Nanobody design against a Eubacteriales mobilization protein

Target, the mobilization protein: MRSKTLGINVRVTPEEKEKLLKNADYCALSLSEYLRRLGLEMNVEATVREKDYRLFRQLKQLRAAIPQLEKDEIIRCIDAILKELR

Starting nanobody, numbered sequentially: QVQLQESGGGLVQAGGSLRLSCAASGNTDTINAMGWYRQAPGKEREFVAGISTRGRTNYADSVKGRFTISRDNAKNTVYLQMNSLKPEDTAVYYCAVSLIPGTTTPDGYLYWGQGTQVTVSS

Co-folded model of the target and the binder:
């Protein structure tokens, strides 16, 4: 027996739809399930993506490499990591 | 996103030479190192050579003196000149980029190319 039998329609702009889809994807949820949980004030949490794991490892590698890098190189690496996170 | 395209692979006799190229496109301003890895059938992917944006190079011991990595600063392109090729150099060669210079582990690279086959016949 299906427990969810009713629908709700919400009109959004194309930009809003893209953002909502992206946010749901960060939580590993379908768009409808993401909206349902938020509207019911249930917990949603972001799921760590493969790219985020690789970026974390890049940061650890930077930490280990600092003795071999000049200050401007360190800043450039930090800026590169920050740019990839956004 | 960074996209990588390798070229220059092929079949060559032992003792011969090949030059591989890898062009990076997309959001390339985050690249601080580029490198080459290779994977032979049944083996793990292994580091071959890397070069930082400042031009510092590093090489696996098995290729030192035979392979030379270089880069074209204007084109976000790296090259691997492979001389004195041996049958054991046969592998798929992958280009990769890192945000951090000097890494040799595959987990330290953020984006990878699709690979180009190099086959060295005896």
């Amino acid at each position: 027996m299906r427990s969810k039998t009713l629908g709700i329609n919400v009109r959004v702009t194309p930009e809003e739809k893209e953002k909502l889809l992206k946010n749901a994807d960060y939580c590993a949820l379908s768009l409808s399930e993401y909206l349902r949980r938020l509207g019911l004030e249930m917990n949603v949490e972001a799921t760590v993506r493969e790219k985020d794991y690789r970026l974390f490892r890049q940061l650890k590698q930077l930490r280990a490499a600092i003795p071999q890098l000049e200050k401007d190189e360190i800043i450039r690496c930090i800026d590169a990591i920050l740019k990839e996170l956004r | 996103q960074v996209q990588l395209q390798e070229s220059g692979g092929g079949l060559v006799q032992a003792g011969g030479s090949l030059r591989l190229s890898c062009a990076a496109s997309g959001n390339t301003d985050t690249i601080n190192a580029m490198g080459w890895y290779r994977q032979a059938p049944g083996k793990e992917r292994e580091f071959v050579a890397g070069i930082s944006t400042r031009g510092r190079t590093n090489y696996a011991d098995s290729v030192k003196g035979r392979f030379t990595i270089s880069r074209d600063n204007a084109k976000n392109t790296v090259y691997l000149q492979m001389n004195s090729l041996k049958p054991e150099d046969t592998a798929v060669y992958y280009c990769a980029v890192s945000l951090i210079p000097g890494t040799t582990t595959p987990d330290g690279y953020l984006y990878w190319g699709q690979g180009t086959q190099v086959t060295v016949s005896s």

Structures and binding outcomes alike are computed here, and none has been measured.

1. Asn32Phe + Ile100Val comes out ahead in the prediction and becomes the baseline. In the binder's CDR1, position 32 trades a hydrogen bond to target Arg76 for packing against Cys77. In CDR3, the smaller Val100 keeps isoleucine's contacts with target Gln58, Gln61, Leu62 and Cys77. Elsewhere, binder Gln1 and Asn27 gain hydrogen bonds to target Glu84, while binder Arg54 loses its salt bridge to target Asp72. More nonpolar cover for Cys77 may help, but neither mutation is tested alone.

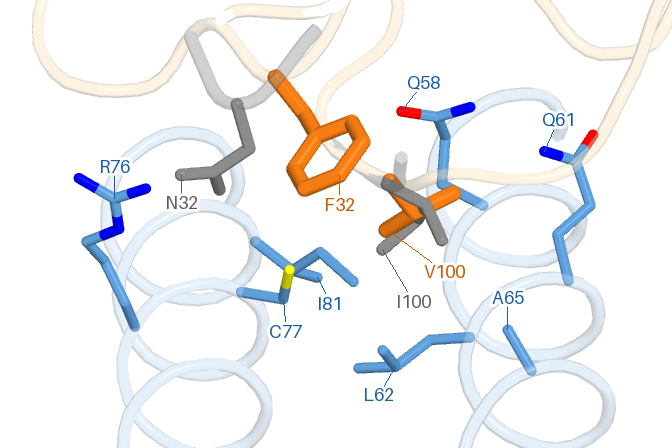
Ile100Val and Asn32Phe, with old side chains in gray, new ones in orange, and target residues including Leu62, Arg76 and Cys77 in blue. These views use one predicted model apiece and draw its polar contacts as dashes; the description keeps to bonds found in a majority of the models.

2. Asp29Arg + Thr103Asp + Tyr109Ala ranks far worse than the baseline, with no reliable placement on the target. Binder Asp29 forms a salt bridge with target Lys83, so arginine there could turn attraction into repulsion. In CDR3, Thr103 rests against target Gln61 and Tyr109 only grazes the target, though replacing either might also disturb the loop.

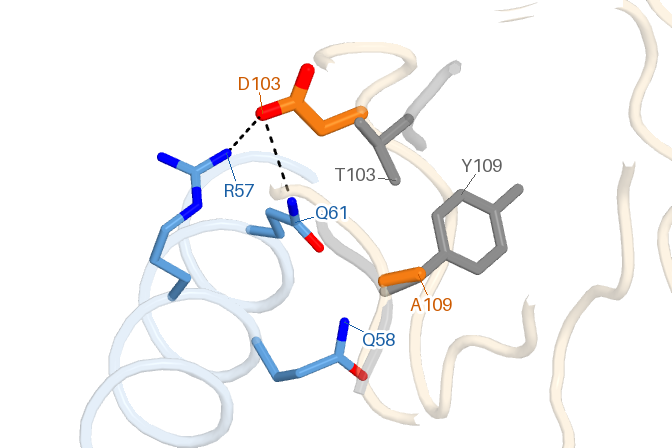
Thr103Asp and Tyr109Ala beside target Arg57, Gln58 and Gln61.

3. With Asp107Leu + Gly108Lys, predicted affinity falls sharply and the binding mode is uncertain. In the baseline, these CDR3 residues make backbone hydrogen bonds to target Arg57 and Gln58, respectively. Removing an acid and adding a base near Arg57 is plausibly unfavorable, and lysine may not fit where glycine does.

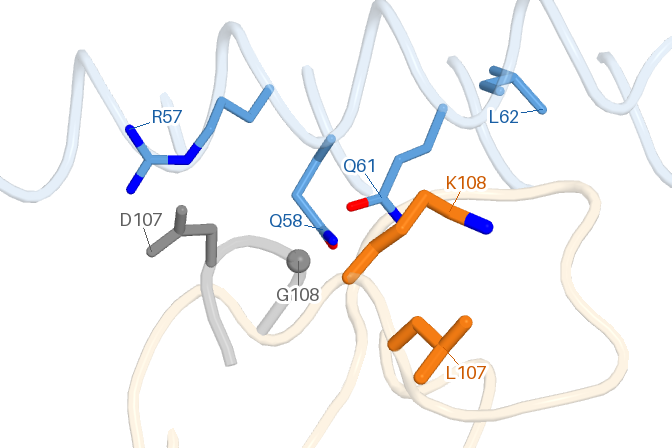
Asp107Leu and Gly108Lys laid onto the baseline pose, near target Arg57, Gln58 and Gln61.

4. Thr53Val + Leu99Asn + Val100Thr + Asp107Glu lands far behind in the prediction, without a dependable complex. Binder Leu99 lies against target Gln58, Ala80, Ile81 and Glu84, while neighboring Val100 covers target Leu62 and Cys77. Polar replacements probably suit this largely nonpolar patch poorly. The effects at binder Thr53, which skims target Arg76, and at Asp107 cannot be separated out.

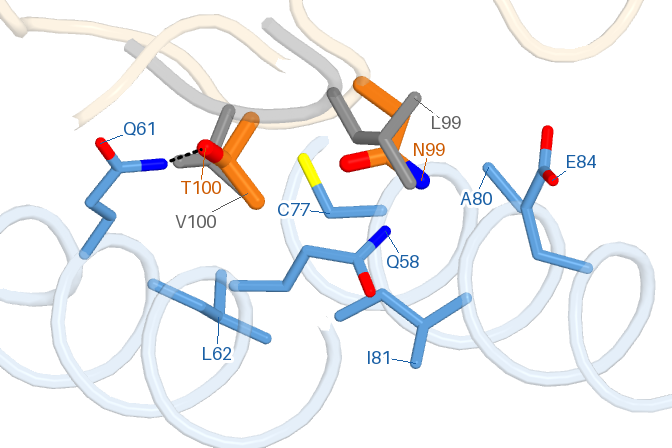
Leu99Asn and Val100Thr with target Leu62, Cys77, Ala80 and Ile81.

5. Arg54Gly + Val100Ile + Leu110His + Tyr111Ala ranks much worse, and its position on the target is unresolved. It removes the CDR2 arginine that pairs with target Glu73, the tyrosine that hydrogen-bonds to target Glu84, and the leucine lying on target Arg54, Leu55 and Gln58. These losses seem likelier causes than Ile100, which the starting design accommodates.

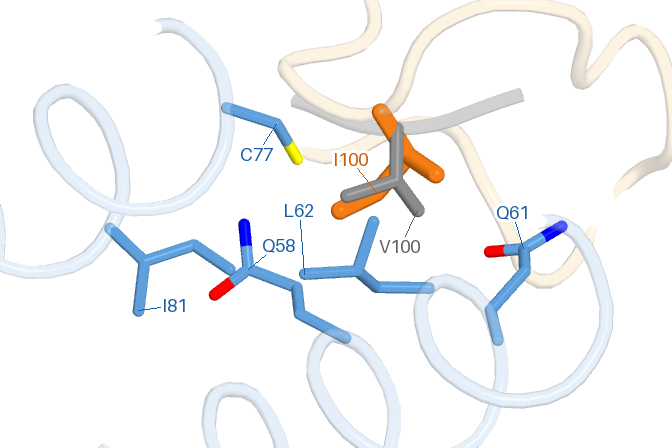
Val100Ile among target Gln58, Leu62, Cys77 and Ile81.

6. Thr30Ile + Phe32Leu + Gly108Phe brings a large fall in predicted affinity and no trustworthy pose. In the baseline's CDR1, Thr30 touches target Ala80 and Lys83, and Phe32 touches target Cys77. Binder Gly108 makes a backbone hydrogen bond to target Gln58, a close approach that a phenyl ring could obstruct.

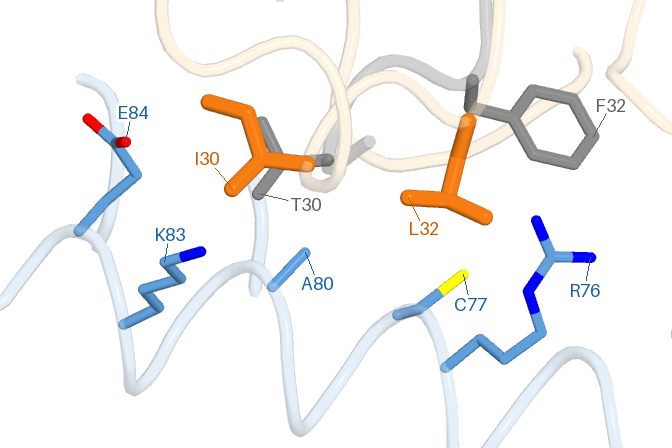
Thr30Ile and Phe32Leu near target Cys77, Ala80 and Lys83.

7. Thr30Ile + Ser98Phe + Leu110Asp ranks far worse and cannot be placed with confidence. Alongside the repeated CDR1 mutation, binder Ser98 loses the hydroxyl that bonds to target Gln58. Aspartate at 110 brings a charge to where leucine covers target Leu55, which may be costly even with target Arg54 nearby.

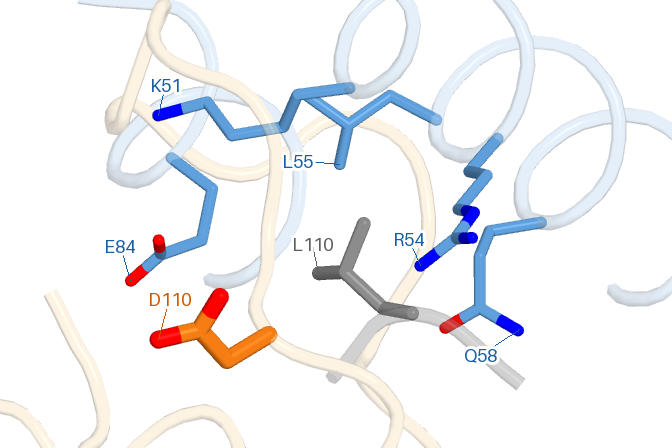
Leu110Asp superimposed on the baseline pose, with target Lys51, Arg54 and Leu55.

8. Val100Asn + Gly108Phe comes out far behind in the prediction, leaving no settled interface. Asparagine puts an amide where binder Val100 meets target Leu62 and Cys77, and phenylalanine again adds bulk beside target Gln58. Either a buried polar group or a crowded loop could account for the result.

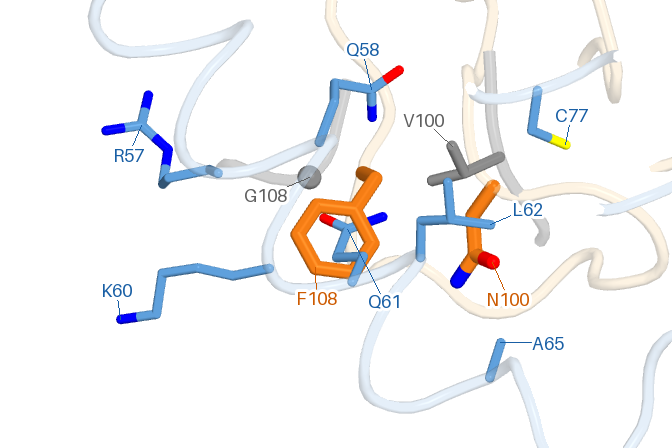
Val100Asn and Gly108Phe overlaid on the baseline pose, by target Gln58, Gln61, Leu62 and Cys77.

9. Ser98Ala + Pro101Val makes predicted affinity fall steeply, and the docking is unreliable. Alanine cannot reproduce the serine side chain's hydrogen bond to target Gln58. Binder Pro101 sits against target Leu69. Valine is also nonpolar but lacks the ring that restrains the backbone, so CDR3 may lose some of its shape.

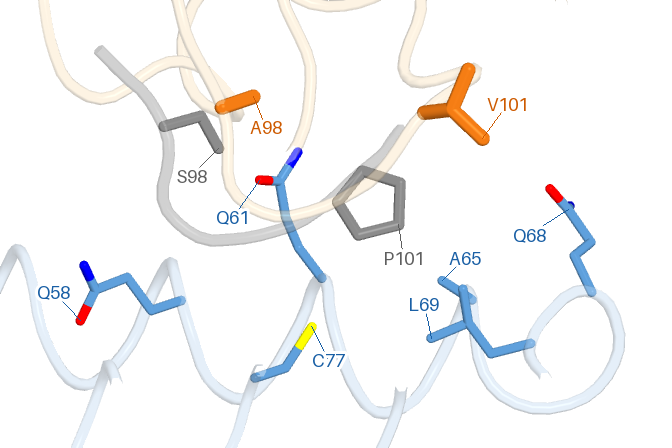
Ser98Ala and Pro101Val with target Gln58, Ala65 and Leu69.

10. Val100Phe + Thr103Ser + Gly108Phe + Leu110Asp ranks much worse, with no credible complex. Phenylalanine keeps binder position 100 nonpolar but may overfill the space by target Leu62 and Cys77, while serine trims the side chain touching target Gln61. The other two mutations have already appeared in losing variants, so a size limit at 100 remains a guess.

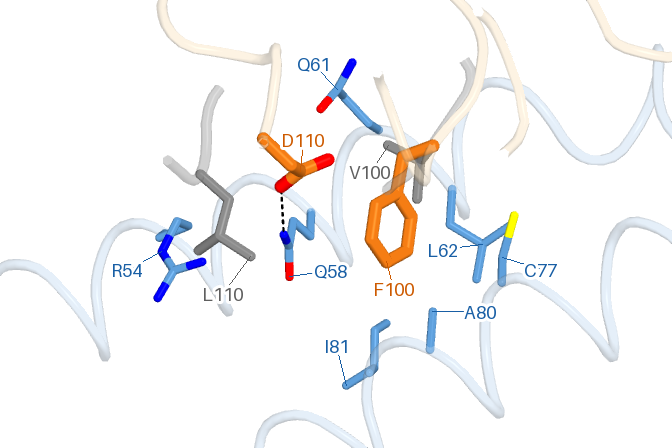
Val100Phe and Leu110Asp alongside target Arg54, Gln58, Leu62 and Cys77.

11. Phe32Ala + Leu99Gln + Gly108Asn falls far behind in the prediction and finds no clear pose. Alanine removes the ring covering target Cys77, glutamine brings polarity to target Ala80 and Ile81, and asparagine adds a side chain beside target Gln58. Loss of nonpolar packing is a reasonable reading.

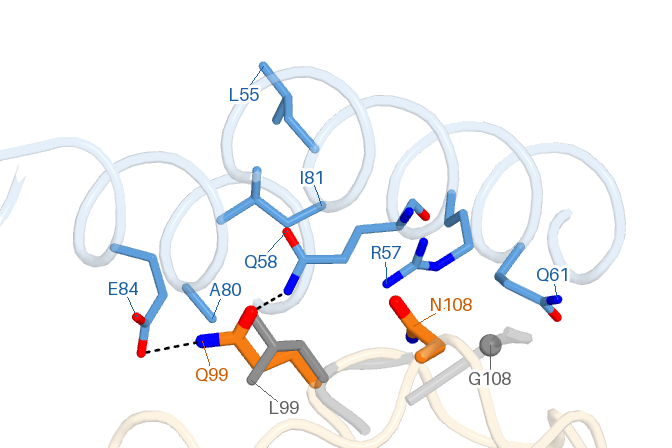
Leu99Gln and Gly108Asn near target Gln58, Ala80 and Ile81.

12. With Phe32Leu + Gly102Phe + Leu110Phe, predicted affinity rises, and this becomes the baseline. Binder Phe110 keeps leucine's packing and the backbone hydrogen bond to target Arg54, and also reaches target Lys51 and Glu84. Leu32 leans on target Arg76 instead of Cys77, and Phe102 only brushes target Gln61. Binder Thr30 takes over hydrogen bonding to Glu84 from Gln1 and Asn27, and binder Arg54 regains target Asp72. Wider coverage at 110 may contribute, though it is not isolated.

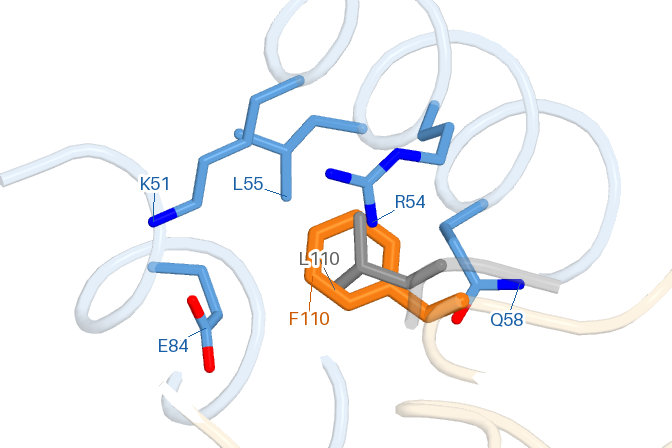
Leu110Phe with target Lys51, Arg54, Leu55, Gln58 and Glu84.

13. Asn58Leu + Thr105Asp ranks far worse than the new baseline. Binder position 58, in CDR2, has no stable target contact before or after, and Asp105 in CDR3 gains only a glancing one with target Gln61. Hydrogen bonds from binder Thr30 and Ser98 disappear, while others form from binder Thr103 and Gly108. The contacts do not explain so large a drop.

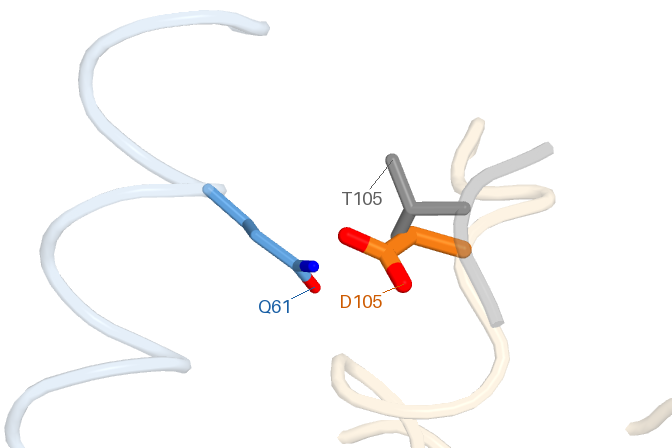
Thr105Asp beside target Gln61.

14. Leu32Phe + Ser52Thr + Tyr109Phe + Phe110Met ranks better and is carried forward as the baseline. Binder Phe32 covers target Leu69 and Cys77 in place of leucine's contact with Arg76. Met110 keeps the contacts with target Lys51, Arg54, Leu55 and Gln58 but gives up Glu84. Binder positions 52 and 109 still make little or no contact. Hydrogen bonding to Glu84 returns from binder Thr30 to Gln1 and Asn27, and binder Arg56 loses its salt bridge to target Glu73. The ring at 32 and the flexible chain at 110 may fit well, but credit cannot be assigned.

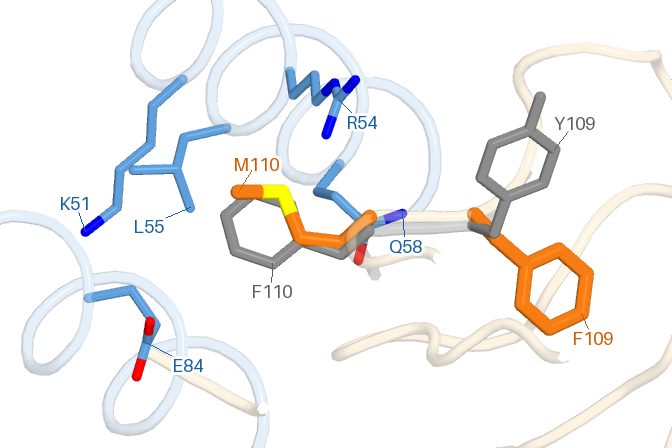
Phe110Met and Tyr109Phe near target Lys51, Arg54, Leu55 and Gln58.

15. After Thr103Val + Asp107Asn, predicted affinity falls a long way and the pose is in doubt. Both mutations roughly preserve shape, which points to chemistry. Asparagine lacks the charge for binder Asp107's salt bridge to target Arg57, and valine removes a hydroxyl beside target Gln61.

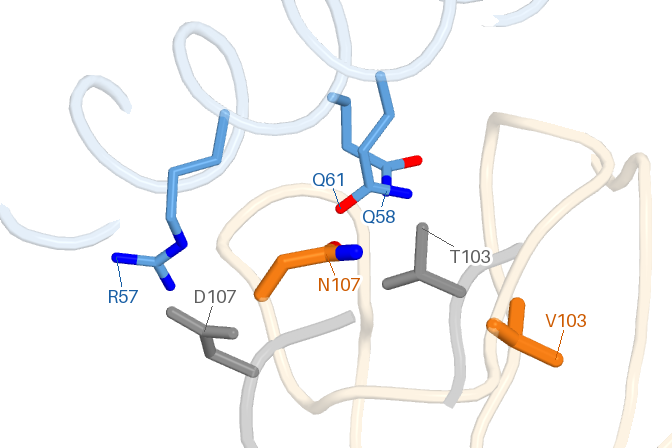
Thr103Val and Asp107Asn placed on the baseline pose, with target Arg57, Gln58 and Gln61.

16. Ser98Trp + Val100Gly + Phe109Tyr + Met110Gln comes out far behind in the prediction, with no convincing placement. Glycine strips away the side chain touching target Leu62, Cys77 and Ile81. Tryptophan replaces a small hydrogen-bond partner of target Gln58, and glutamine adds polarity over target Leu55. Binder Tyr109, present in earlier baselines, is the least likely cause.

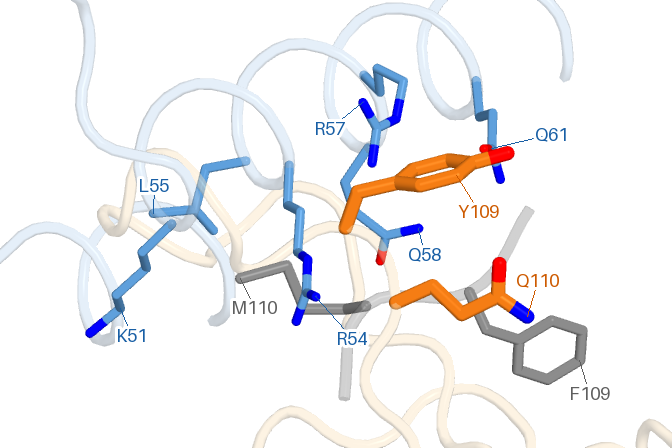
Met110Gln and Phe109Tyr mapped onto the baseline pose, by target Arg54, Leu55 and Gln58.

17. Arg54Lys + Pro101Leu ranks much worse, and no reliable complex emerges. Lysine retains the charge of binder Arg54 but may not match its geometry against target Glu73. Binder Pro101 rests on target Ala65 and Leu69, and as in step 9, replacing it may loosen CDR3.

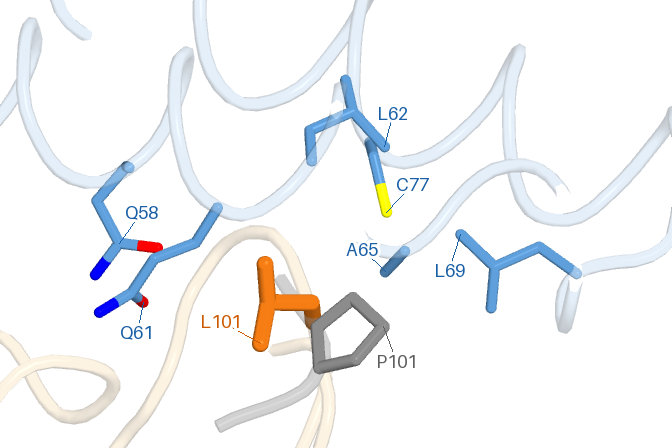
Pro101Leu with target Leu62, Ala65 and Leu69.

18. Val100Thr + Met110Leu sends predicted affinity sharply down and leaves the binding mode undetermined. Leucine at binder position 110 covers target Arg54, Leu55 and Gln58 in earlier baselines, much as methionine does. Suspicion therefore falls on Thr100, which matches valine in size but brings a hydroxyl to target Leu62, Cys77 and Ile81.

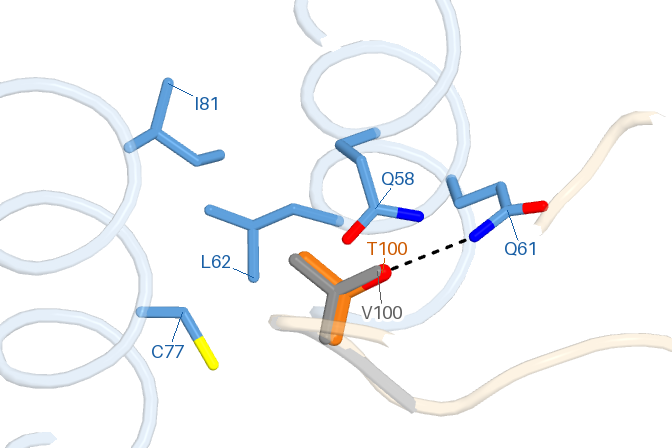
Val100Thr among target Gln58, Leu62, Cys77 and Ile81.

The best design is that of step 14, which ranks far better than the start in the prediction and has a confidently modelled interface. Its net mutations are Asn32Phe + Ser52Thr + Ile100Val + Gly102Phe + Tyr109Phe + Leu110Met.

Final nanobody: QVQLQESGGGLVQAGGSLRLSCAASGNTDTIFAMGWYRQAPGKEREFVAGITTRGRTNYADSVKGRFTISRDNAKNTVYLQMNSLKPEDTAVYYCAVSLVPFTTTPDGFMYWGQGTQVTVSS

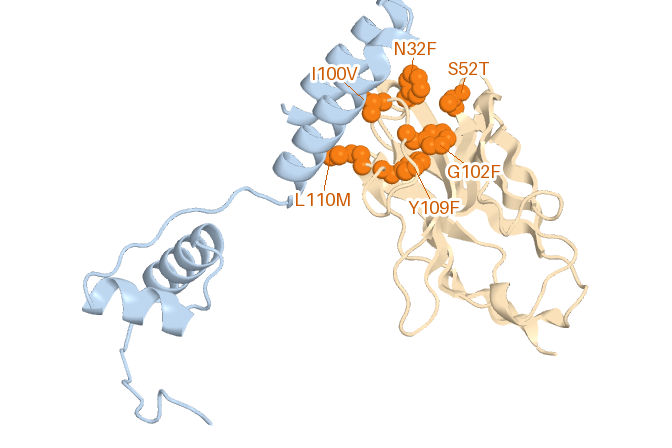
The whole final complex, with the target pale blue, the binder pale orange, and side chains that differ from the start as orange spheres.

The predictions favor a binder that covers the target's helical face with nonpolar side chains, mostly from CDR3. Binder Leu99, Val100 and Pro101 form the center, over target Leu62, Ala65, Leu69, Cys77, Ala80 and Ile81. Phenylalanine at binder position 32 adjoins them, and leucine is also accommodated there. Position 110 suits a large nonpolar residue, such as methionine or phenylalanine, over target Leu55 and its neighbors.

Around this center, the favored designs keep their polar partners: binder Asp29 with target Lys83, binder Arg54 with target Glu73, binder Asp107 with target Arg57, binder Ser98 with target Gln58, and binder Tyr111 with target Glu84. The predictions disfavor variants that disrupt these pairs, put polar residues at binder positions 99, 100 or 110, or replace Pro101 or Gly108. Because every step combines mutations, each of these single-position preferences is an inference.